Researcher: The target is a phage associated protein from Neisseria: MKMIARVTGMKRSKGITEKGQSYDSTKLFIEIQFPESQDMCGFATQEFTYGTYENYEKLLASGVKMPFKAEIDFDFVTTGKVVKQIVTNVVPVFEKPKNS

The starting antibody Fv, with heavy (HC) and light (LC) chains each numbered sequentially, is: VH: EVQLQESGPGLVQPSQSLSITCTVSGFSLTNKRIHWVRQSPGKGLEWLGVIGAREGLIYNAAFISRLSISKDNSKSQVFFKMNSLQTNDTAIYFCVRPSYRTGGFEYWGQGTLVTVSA VL: DVLMTQTPLSLPVSLGDQASISCRSSQTLLYENGETYLEWYLQKPGQSPKLLIYKVSNRASGVPDRFSGSGSGTDFTLKISRVEAADLGVYYCFQHLGFSYTFGGGTKLEIK

Co-folded model of the target and the binder:
């Protein structure tokens, strides 16, 4: 699945929790449309995992500045009986949007 | 009253491009997303893509190489362009808006028939 | 991509019969938030599709209670307890798991 959207931020983390669980990730904050609702409007930023700690620096090295537009590939991962989405690829678009 | 109406070319030759305009009324494109769906005798309903209020885009993977969706908020219009048409692209094309109550596709245009014929 | 398989392709019935239509997904539709975004649509000849059921089992406004949806995971069913002439047409299941959107192939409900 591929989306064209704005990445508004990212963070990286790597370490071991107090319970001994290892973590090693980059997280992207991607602008997502709200479901339409009388109690919601517009859009929000949602967090997605994008590989390991190293992907943060790889994206910075590509020349991106926050926020940036990208072609973003998503895939499903199954955890137990449920599904969530992760980011598998990010290709920055360095052109300005034609309409805003 | 929410309305959507598609306007398309009717007949297109193979390898040509398709352009369809969806004109909306009764709501603003600045805060609503618009989906595109087609219906063909061979495949029934197919979801093609969506444009969000801030112009975020998701395309069906089978169409992403030849499909482009854009909009003009001030004209209340959404634009659908598909390149390299073949005869199996013959279908009725719909623009569609979800409703907030259900999240489902409750607002459909009437559809526009596009025939791809040599 | 998530594949949706509908059976049967054609379902001939007599008026007043019960009808049952199956929809099966290539992977679980249970999202991490605990919801399952599975819908049913009816398209009558010459009309745009109409939403019948959302989130597996919730009837849309104005849909008679003879329509019921059920299922979980990968297997879903639409039942019509007493088929009326107004129920004839093509039924489609639809999933929208995350950023994936897929219709089933359709089931034509028609008179024997």
């Amino acid at each position: 699945m591929k989306m064209i959207a704005r990445v508004t931020g990212m963070k990286r983390s790597k370490g071991i929790t107090e319970k001994g669980q290892s973590y090693d990730s980059t997280k992207l904050f991607i602008e997502i449309q709200f479901p339409e609702s009388q109690d919601m409007c517009g859009f929000a930023t949602q967090e997605f995992t994008y590989g390991t700690y190293e992907n943060y620096e790889k994206l910075l090295a590509s020349g991106v500045k926050m926020p940036f537009k990208a072609e973003i590939d998503f895939d499903f991962v199954t955890t137990g009986k449920v599904v969530k989405q992760i980011v598998t690829n990010v290709v920055p678009v360095f052109e300005k949007p034609k309409n805003s | 009253e929410v309305q959507l109406q598609e306007s398309g070319p009717g007949l297109v030759q193979p390898s040509q491009s398709l352009s369809i305009t969806c004109t909306v009324s009764g709501f603003s494109l600045t805060n609503k997303r618009i989906h595109w769906v087609r219906q063909s005798p061979g495949k029934g309903l197919e979801w093609l893509g969506v444009i969000g209020a801030r112009e975020g885009l998701i395309y069906n993977a089978a169409f992403i190489s030849r499909l482009s969706i854009s909009k003009d908020n001030s004209k209340s219009q959404v634009f659908f362009k598909m390149n390299s048409l073949q005869t199996n692209d013959t279908a009725i094309y719909f623009c569609v808006r979800p409703s907030y109550r259900t999240g489902g596709f409750e607002y459909w245009g009437q559809g526009t028939l596009v025939t791809v014929s040599a | 991509d998530v594949l949706m398989t509908q059976t049967p392709l054609s379902l001939p019935v007599s008026l007043g019969d019960q009808a049952s239509i199956s929809c099966r997904s290539s992977q679980t539709l249970l999202y991490e938030n605990g919801e399952t975004y599975l819908e049913w649509y009816l398209q009558k000849p010459g009309q745009s599709p109409k939403l019948l059921i959302y989130k597996v089992s919730n009837r849309a406004s104005g849909v008679p209670d003879r329509f019921s949806g059920s299922g979980s995971g990968t297997d879903f069913t639409l039942k019509i307890s007493r088929v009326e002439a107004a129920d004839l047409g093509v039924y489609y299941c639809f999933q929208h798991l995350g950023f994936s959107y897929t219709f089933g192939g359709g089931t034509k409900l028609e008179i024997k």

Modeller: All structures and binding outcomes here are computational predictions, not measurements.

Researcher: Step 1 pairs HC R33H with HC R54L. What do those arginines touch?

Modeller: HC R33 hydrogen-bonds to the target's F34 backbone. HC R54 forms a salt bridge with target E31, against F43 and near the like-charged R6. The pair is predicted to destabilize the complex greatly, so the starting design remains the parent. No reliable binding geometry emerges, perhaps because both polar anchors go at once.

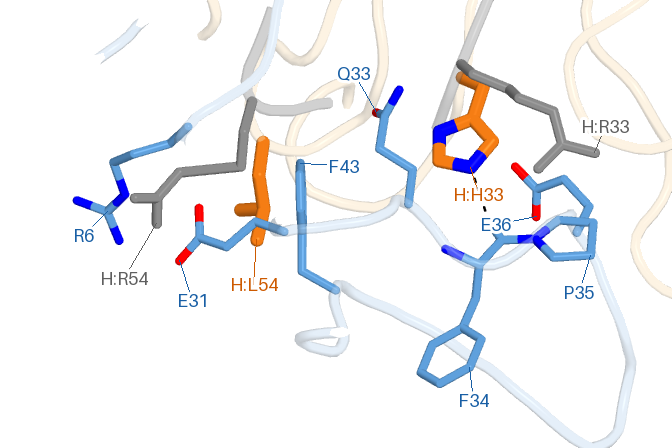
HC R33H and R54L near target E31, F34 and F43, with old side chains gray, new ones orange and target residues blue. The close-ups each come from a single predicted structure, whose polar contacts are dashed; the description keeps to bonds found in a majority of the models.

Researcher: Step 2 is HC S99Y, in CDR-H3.

Modeller: The serine only grazes target E36. Computed binding goes up, and this becomes the parent. Tyrosine also just brushes E36, but HC R101 now rests on target Q38, suggesting an indirect effect on loop shape.

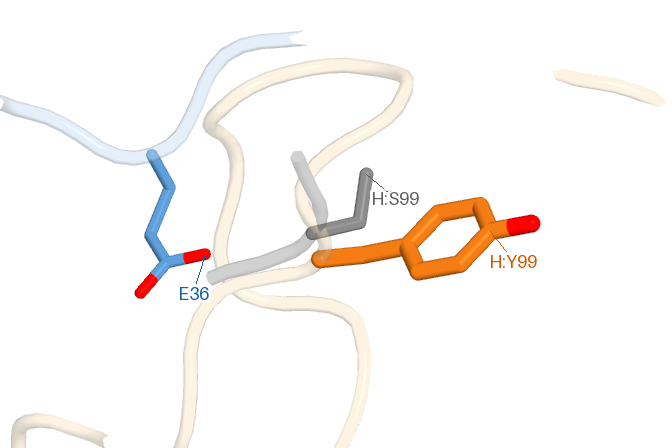
HC S99Y beside target E36.

Researcher: What about HC R33K in step 3?

Modeller: This CDR-H1 arginine lies against target Q33 and hydrogen-bonds to the Q33 and F34 backbone. The mutation is predicted to be neutral, and the parent stays. Lysine keeps the packing without those bonds. Gains elsewhere may compensate, including hydrogen bonds from HC N31 to target Q33 and HC Y59 to target K2.

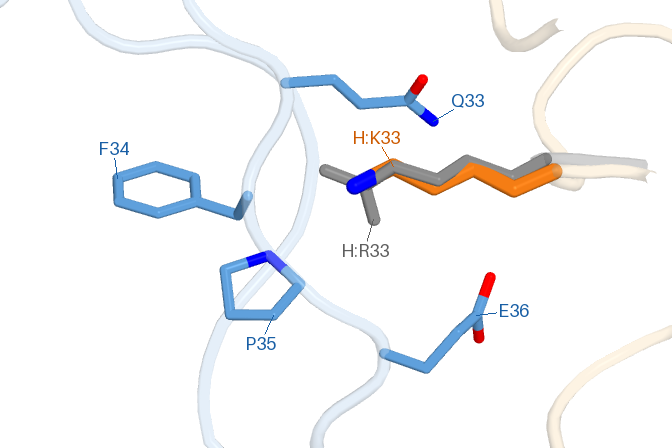
HC R33K beside target Q33 and F34.

Researcher: Step 4 makes HC R101Y, at the residue resting on target Q38.

Modeller: Computed binding drops steeply, and the mutation is discarded. The antibody cannot be placed with confidence, so contacts offer no explanation.

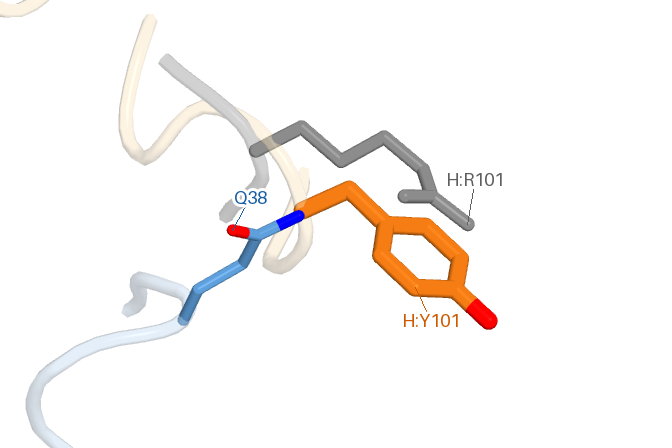
HC R101Y beside target Q38.

Researcher: Step 5 combines HC N31S, R54M and Y100E.

Modeller: HC N31 skims target Q33, HC R54 pairs with target E31, and HC Y100 lies on target S37 and Q38, sharing a backbone bond with Q38. The set is predicted to be strongly deleterious and is dropped. Its geometry is uncertain. Losing the salt bridge or bringing glutamate near acidic target E36 could each contribute.

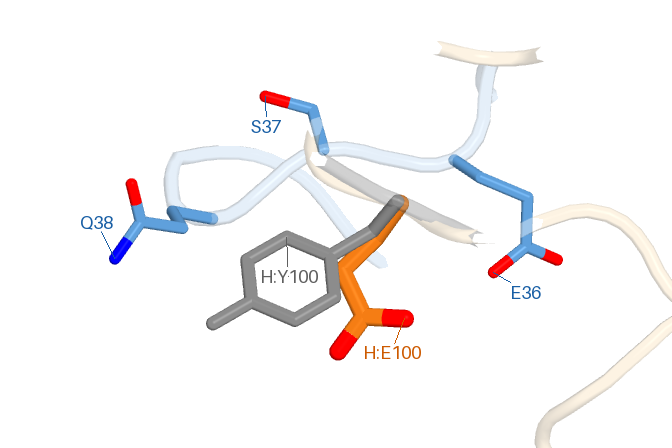
HC Y100E near target E36, S37 and Q38.

Researcher: Step 6 brings HC G56F and LC Y31F.

Modeller: The CDR-H2 glycine hardly reaches target I4, and the CDR-L1 tyrosine brushes target V82, V83 and Q85. These mutations are predicted to strengthen binding greatly, and both enter the parent. HC F56 nestles among target M3, A5, I32, Q33 and F43, while LC F31 stays peripheral. Covering that largely hydrophobic patch with a ring is the likely gain, although neither mutation is tested alone.

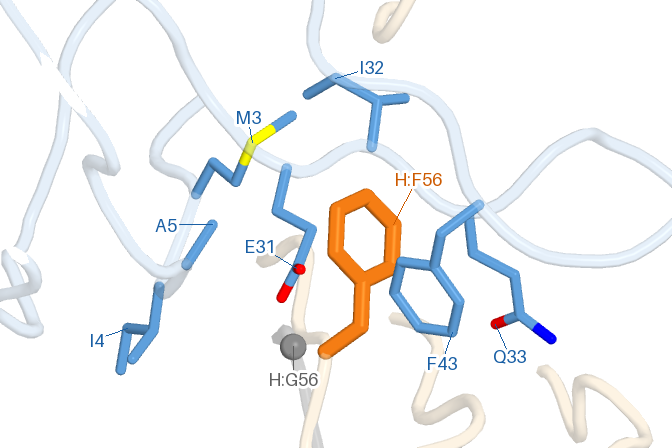
HC G56F among target M3, A5, I32, Q33 and F43.

Researcher: How does step 7 fare, with HC I58V, LC T28Q and LC L30W?

Modeller: HC I58 contacts target M1 and M3, LC T28 grazes target K81 and V83, and LC L30 lies along target K81 and V82, bonding backbone to backbone with V83. Computed binding goes far down, so the parent stands. HC V58 loses target M1, LC W30 loses target V82, and HC F56 slips off target A5. Poorer nonpolar fit may be responsible.

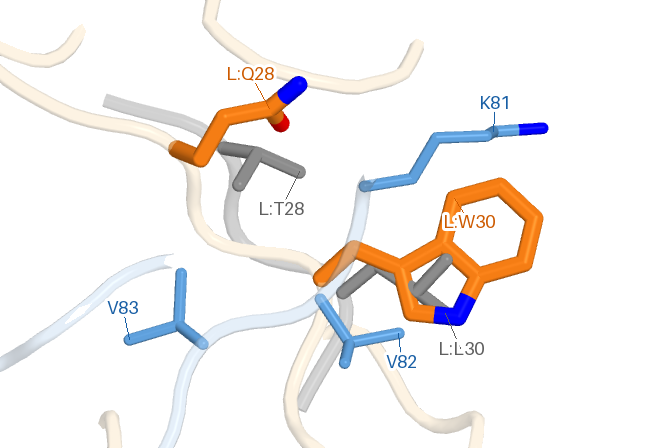
LC L30W and T28Q near target K81, V82 and V83.

Researcher: Step 8 puts HC G52K and L57R into CDR-H2.

Modeller: HC G52 scarcely meets target Q33, while HC L57 holds target I4 through packing and a backbone hydrogen bond. The pair is predicted to weaken binding severely and is not kept. With no dependable structure, I can only suggest crowding at the former glycine, or unwelcome positive charge.

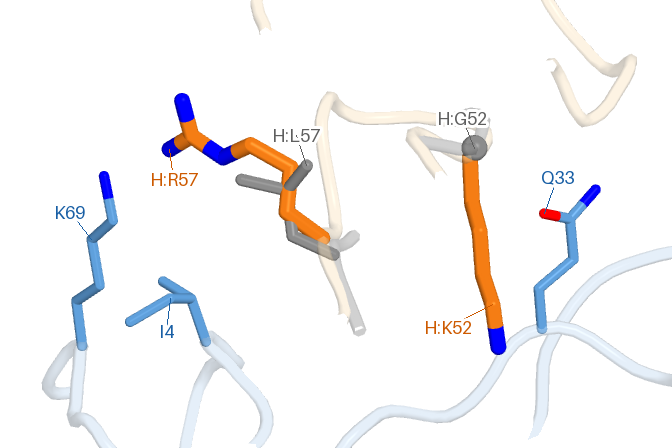
HC L57R and G52K near target I4, Q33 and K69.

Researcher: Step 9 tries HC L57V with LC T28P.

Modeller: The leucine sits on target I4, and the threonine lightly meets target K81 and V83. Computed binding goes down, and neither is retained. Valine preserves the I4 contacts, but LC L30 loses target K81, so proline may be reshaping CDR-L1.

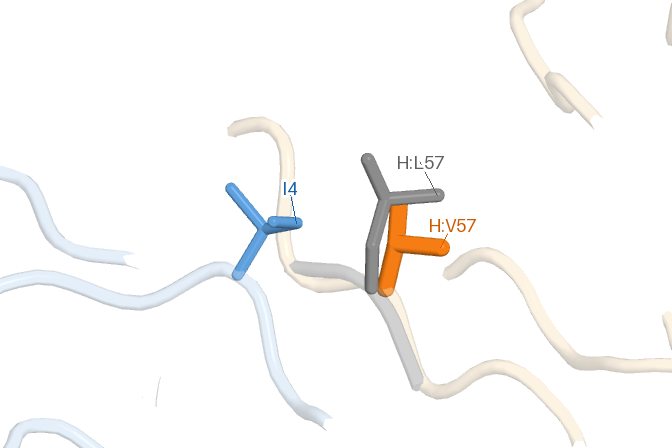
HC L57V beside target I4.

Researcher: Step 10 is HC L57Y plus LC L97F.

Modeller: These leucines contact target I4 and, from CDR-L3, target F76 and V83. The combination is predicted to destabilize the complex, leaving the parent unchanged. Both rings keep those partners, yet HC I58 loses target M1 and LC L30 loses target K81 and V82. The extra bulk may displace neighbours.

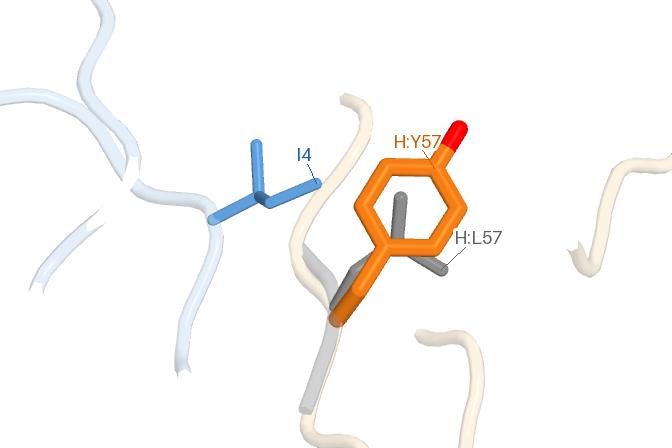
HC L57Y beside target I4.

Researcher: And step 11, with HC R33A, R54G and F56V?

Modeller: HC R33 bonds to the target's Q33 backbone, HC R54 engages target E31 and F43, and HC F56 covers the hydrophobic patch. The trio is predicted to be highly deleterious and is set aside. No trustworthy arrangement results, plausibly because three contacting side chains shrink together.

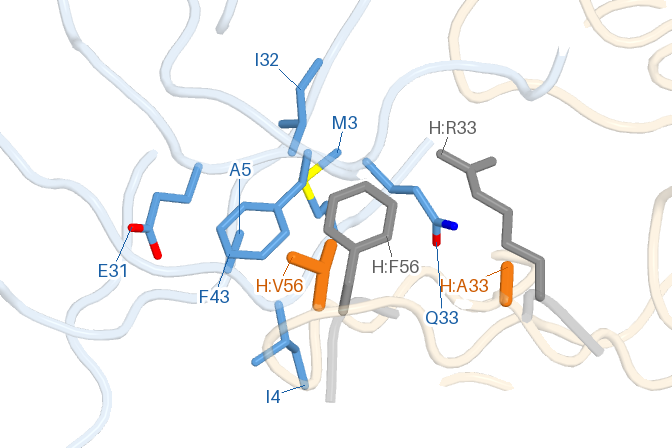
HC F56V and R33A near target M3, I32, Q33 and F43.

Researcher: Step 12 combines HC R33K, L57E and Y100R.

Modeller: The old residues meet target Q33, I4, and S37 with Q38, respectively. The set is predicted to stabilize the complex and becomes the parent. HC K33 bonds to the backbone of target Q33 and F34, HC E57 keeps the I4 contacts, and HC R100 adds packing against target E36. Positive charge probably suits that acidic loop, but the contributions cannot be separated, and HC R33K alone is predicted to be neutral in step 3.

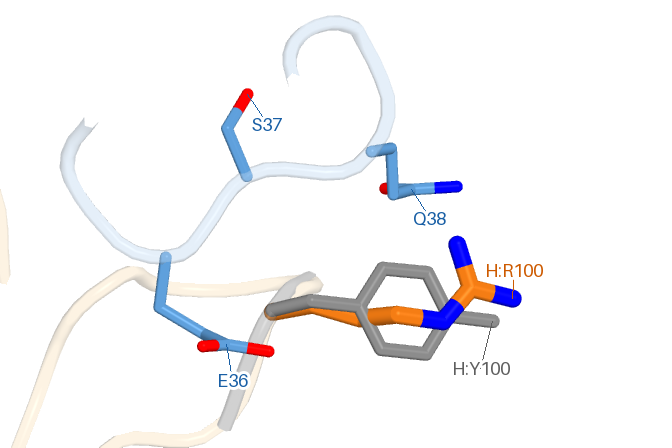
HC Y100R near target E36, S37 and Q38.

Researcher: Step 13 couples HC P98L with HC R101Y.

Modeller: The proline leans on target E36 and the arginine on target Q38. Computed binding is essentially unchanged, so the parent stays. Both replacements keep their partners. HC R97 gains a salt bridge to target E36, perhaps offsetting lost contacts with target F34 and I4. Compared with step 4, this suggests that tolerance of HC Y101 depends on the surrounding sequence.

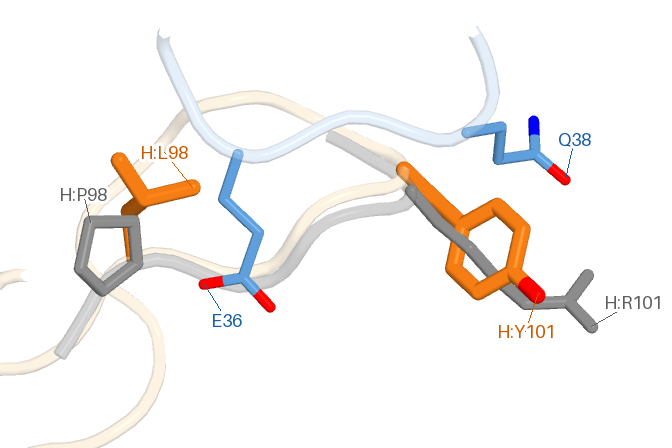
HC R101Y and P98L near target E36 and Q38.

Researcher: Step 14 makes HC Y99K and G103R.

Modeller: Both old residues make only glancing contact with target E36. The pair is predicted to weaken binding and is dropped. HC R103 reaches target P35 and the E36 backbone, but HC K32 loses its salt bridge to E36. Added positive residues may disturb an existing pairing.

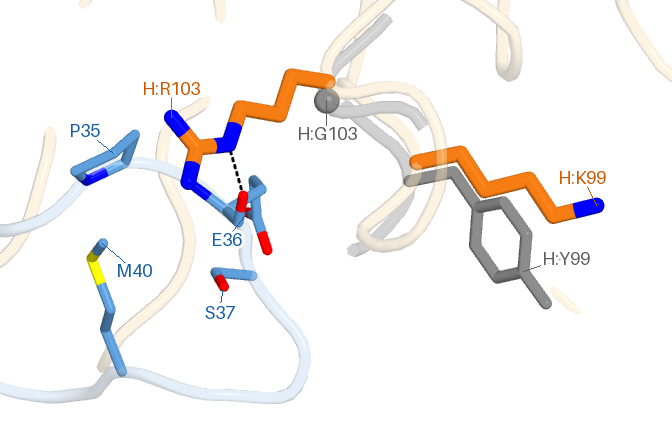
HC G103R and Y99K near target P35 and E36.

Researcher: What happens in step 15, with HC E55F and LC Q27W?

Modeller: HC E55 forms a salt bridge with target K69, and LC Q27 rests against target F76. Computed binding falls, and the parent is retained. The rings add packing, and HC R97 pairs with target E36, but the bridges to target K69 and E31 disappear. The new contacts apparently cannot make up for disrupting CDR-H2.

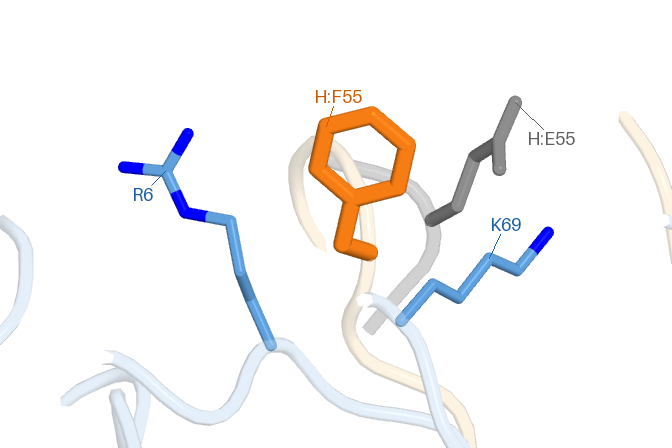
HC E55F near target R6 and K69.

Researcher: Step 16 is HC I58G with LC F99Y.

Modeller: HC I58 covers target M1 and M3, while LC F99 sits among target M1, M3, I32, F48, F74 and Q85. The pair is predicted to destabilize the complex severely and is rejected. Tyrosine keeps its neighbours and adds a hydrogen bond to target Q46, but glycine makes little contact, and HC F56 loses target A5 and I32. The hydrophobic cluster probably loosens, though either mutation could contribute.

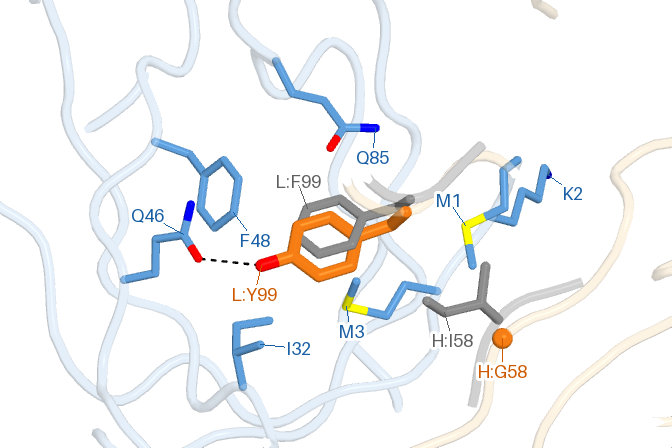
LC F99Y and HC I58G near target M1, M3, Q46 and F48.

Researcher: Which design is best overall?

Modeller: The step 12 design, predicted to bind far more strongly than the start. It carries HC R33K, G56F, L57E, S99Y and Y100R, plus LC Y31F: VH: EVQLQESGPGLVQPSQSLSITCTVSGFSLTNKKIHWVRQSPGKGLEWLGVIGAREFEIYNAAFISRLSISKDNSKSQVFFKMNSLQTNDTAIYFCVRPYRRTGGFEYWGQGTLVTVSA VL: DVLMTQTPLSLPVSLGDQASISCRSSQTLLFENGETYLEWYLQKPGQSPKLLIYKVSNRASGVPDRFSGSGSGTDFTLKISRVEAADLGVYYCFQHLGFSYTFGGGTKLEIK

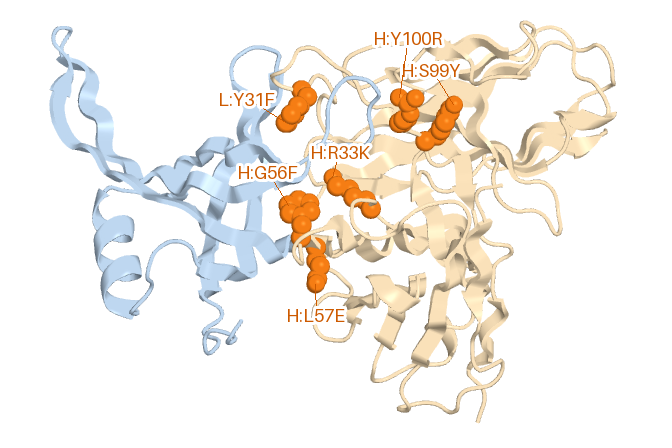
The final complex, with the target pale blue, the antibody pale orange and mutated side chains as orange spheres.

Researcher: What does this target want from a binder?

Modeller: The predictions favor a hydrophobic centre around target M3 and I32, with phenylalanines at HC 56 and LC 99 and isoleucine at HC 58. Leucines at LC 30 and 97 suit the surface around target F76 and V82. Backbone hydrogen bonds join HC 57 and 59 to target I4 and K2, and LC 30 and 32 to target V83.

Around that centre, they favor matched charges: HC R54 with target E31, HC E55 with target K69, and HC K32 and R100 near target E36. Lysine or arginine serves at HC 33, and tyrosine at HC 99 seems to help indirectly.

They disfavor trimming the central side chains, enlarging those LC leucines, trading salt bridges for bulk, and adding positive charge indiscriminately. Most of these preferences come from combined mutations, so they are less certain for any single position.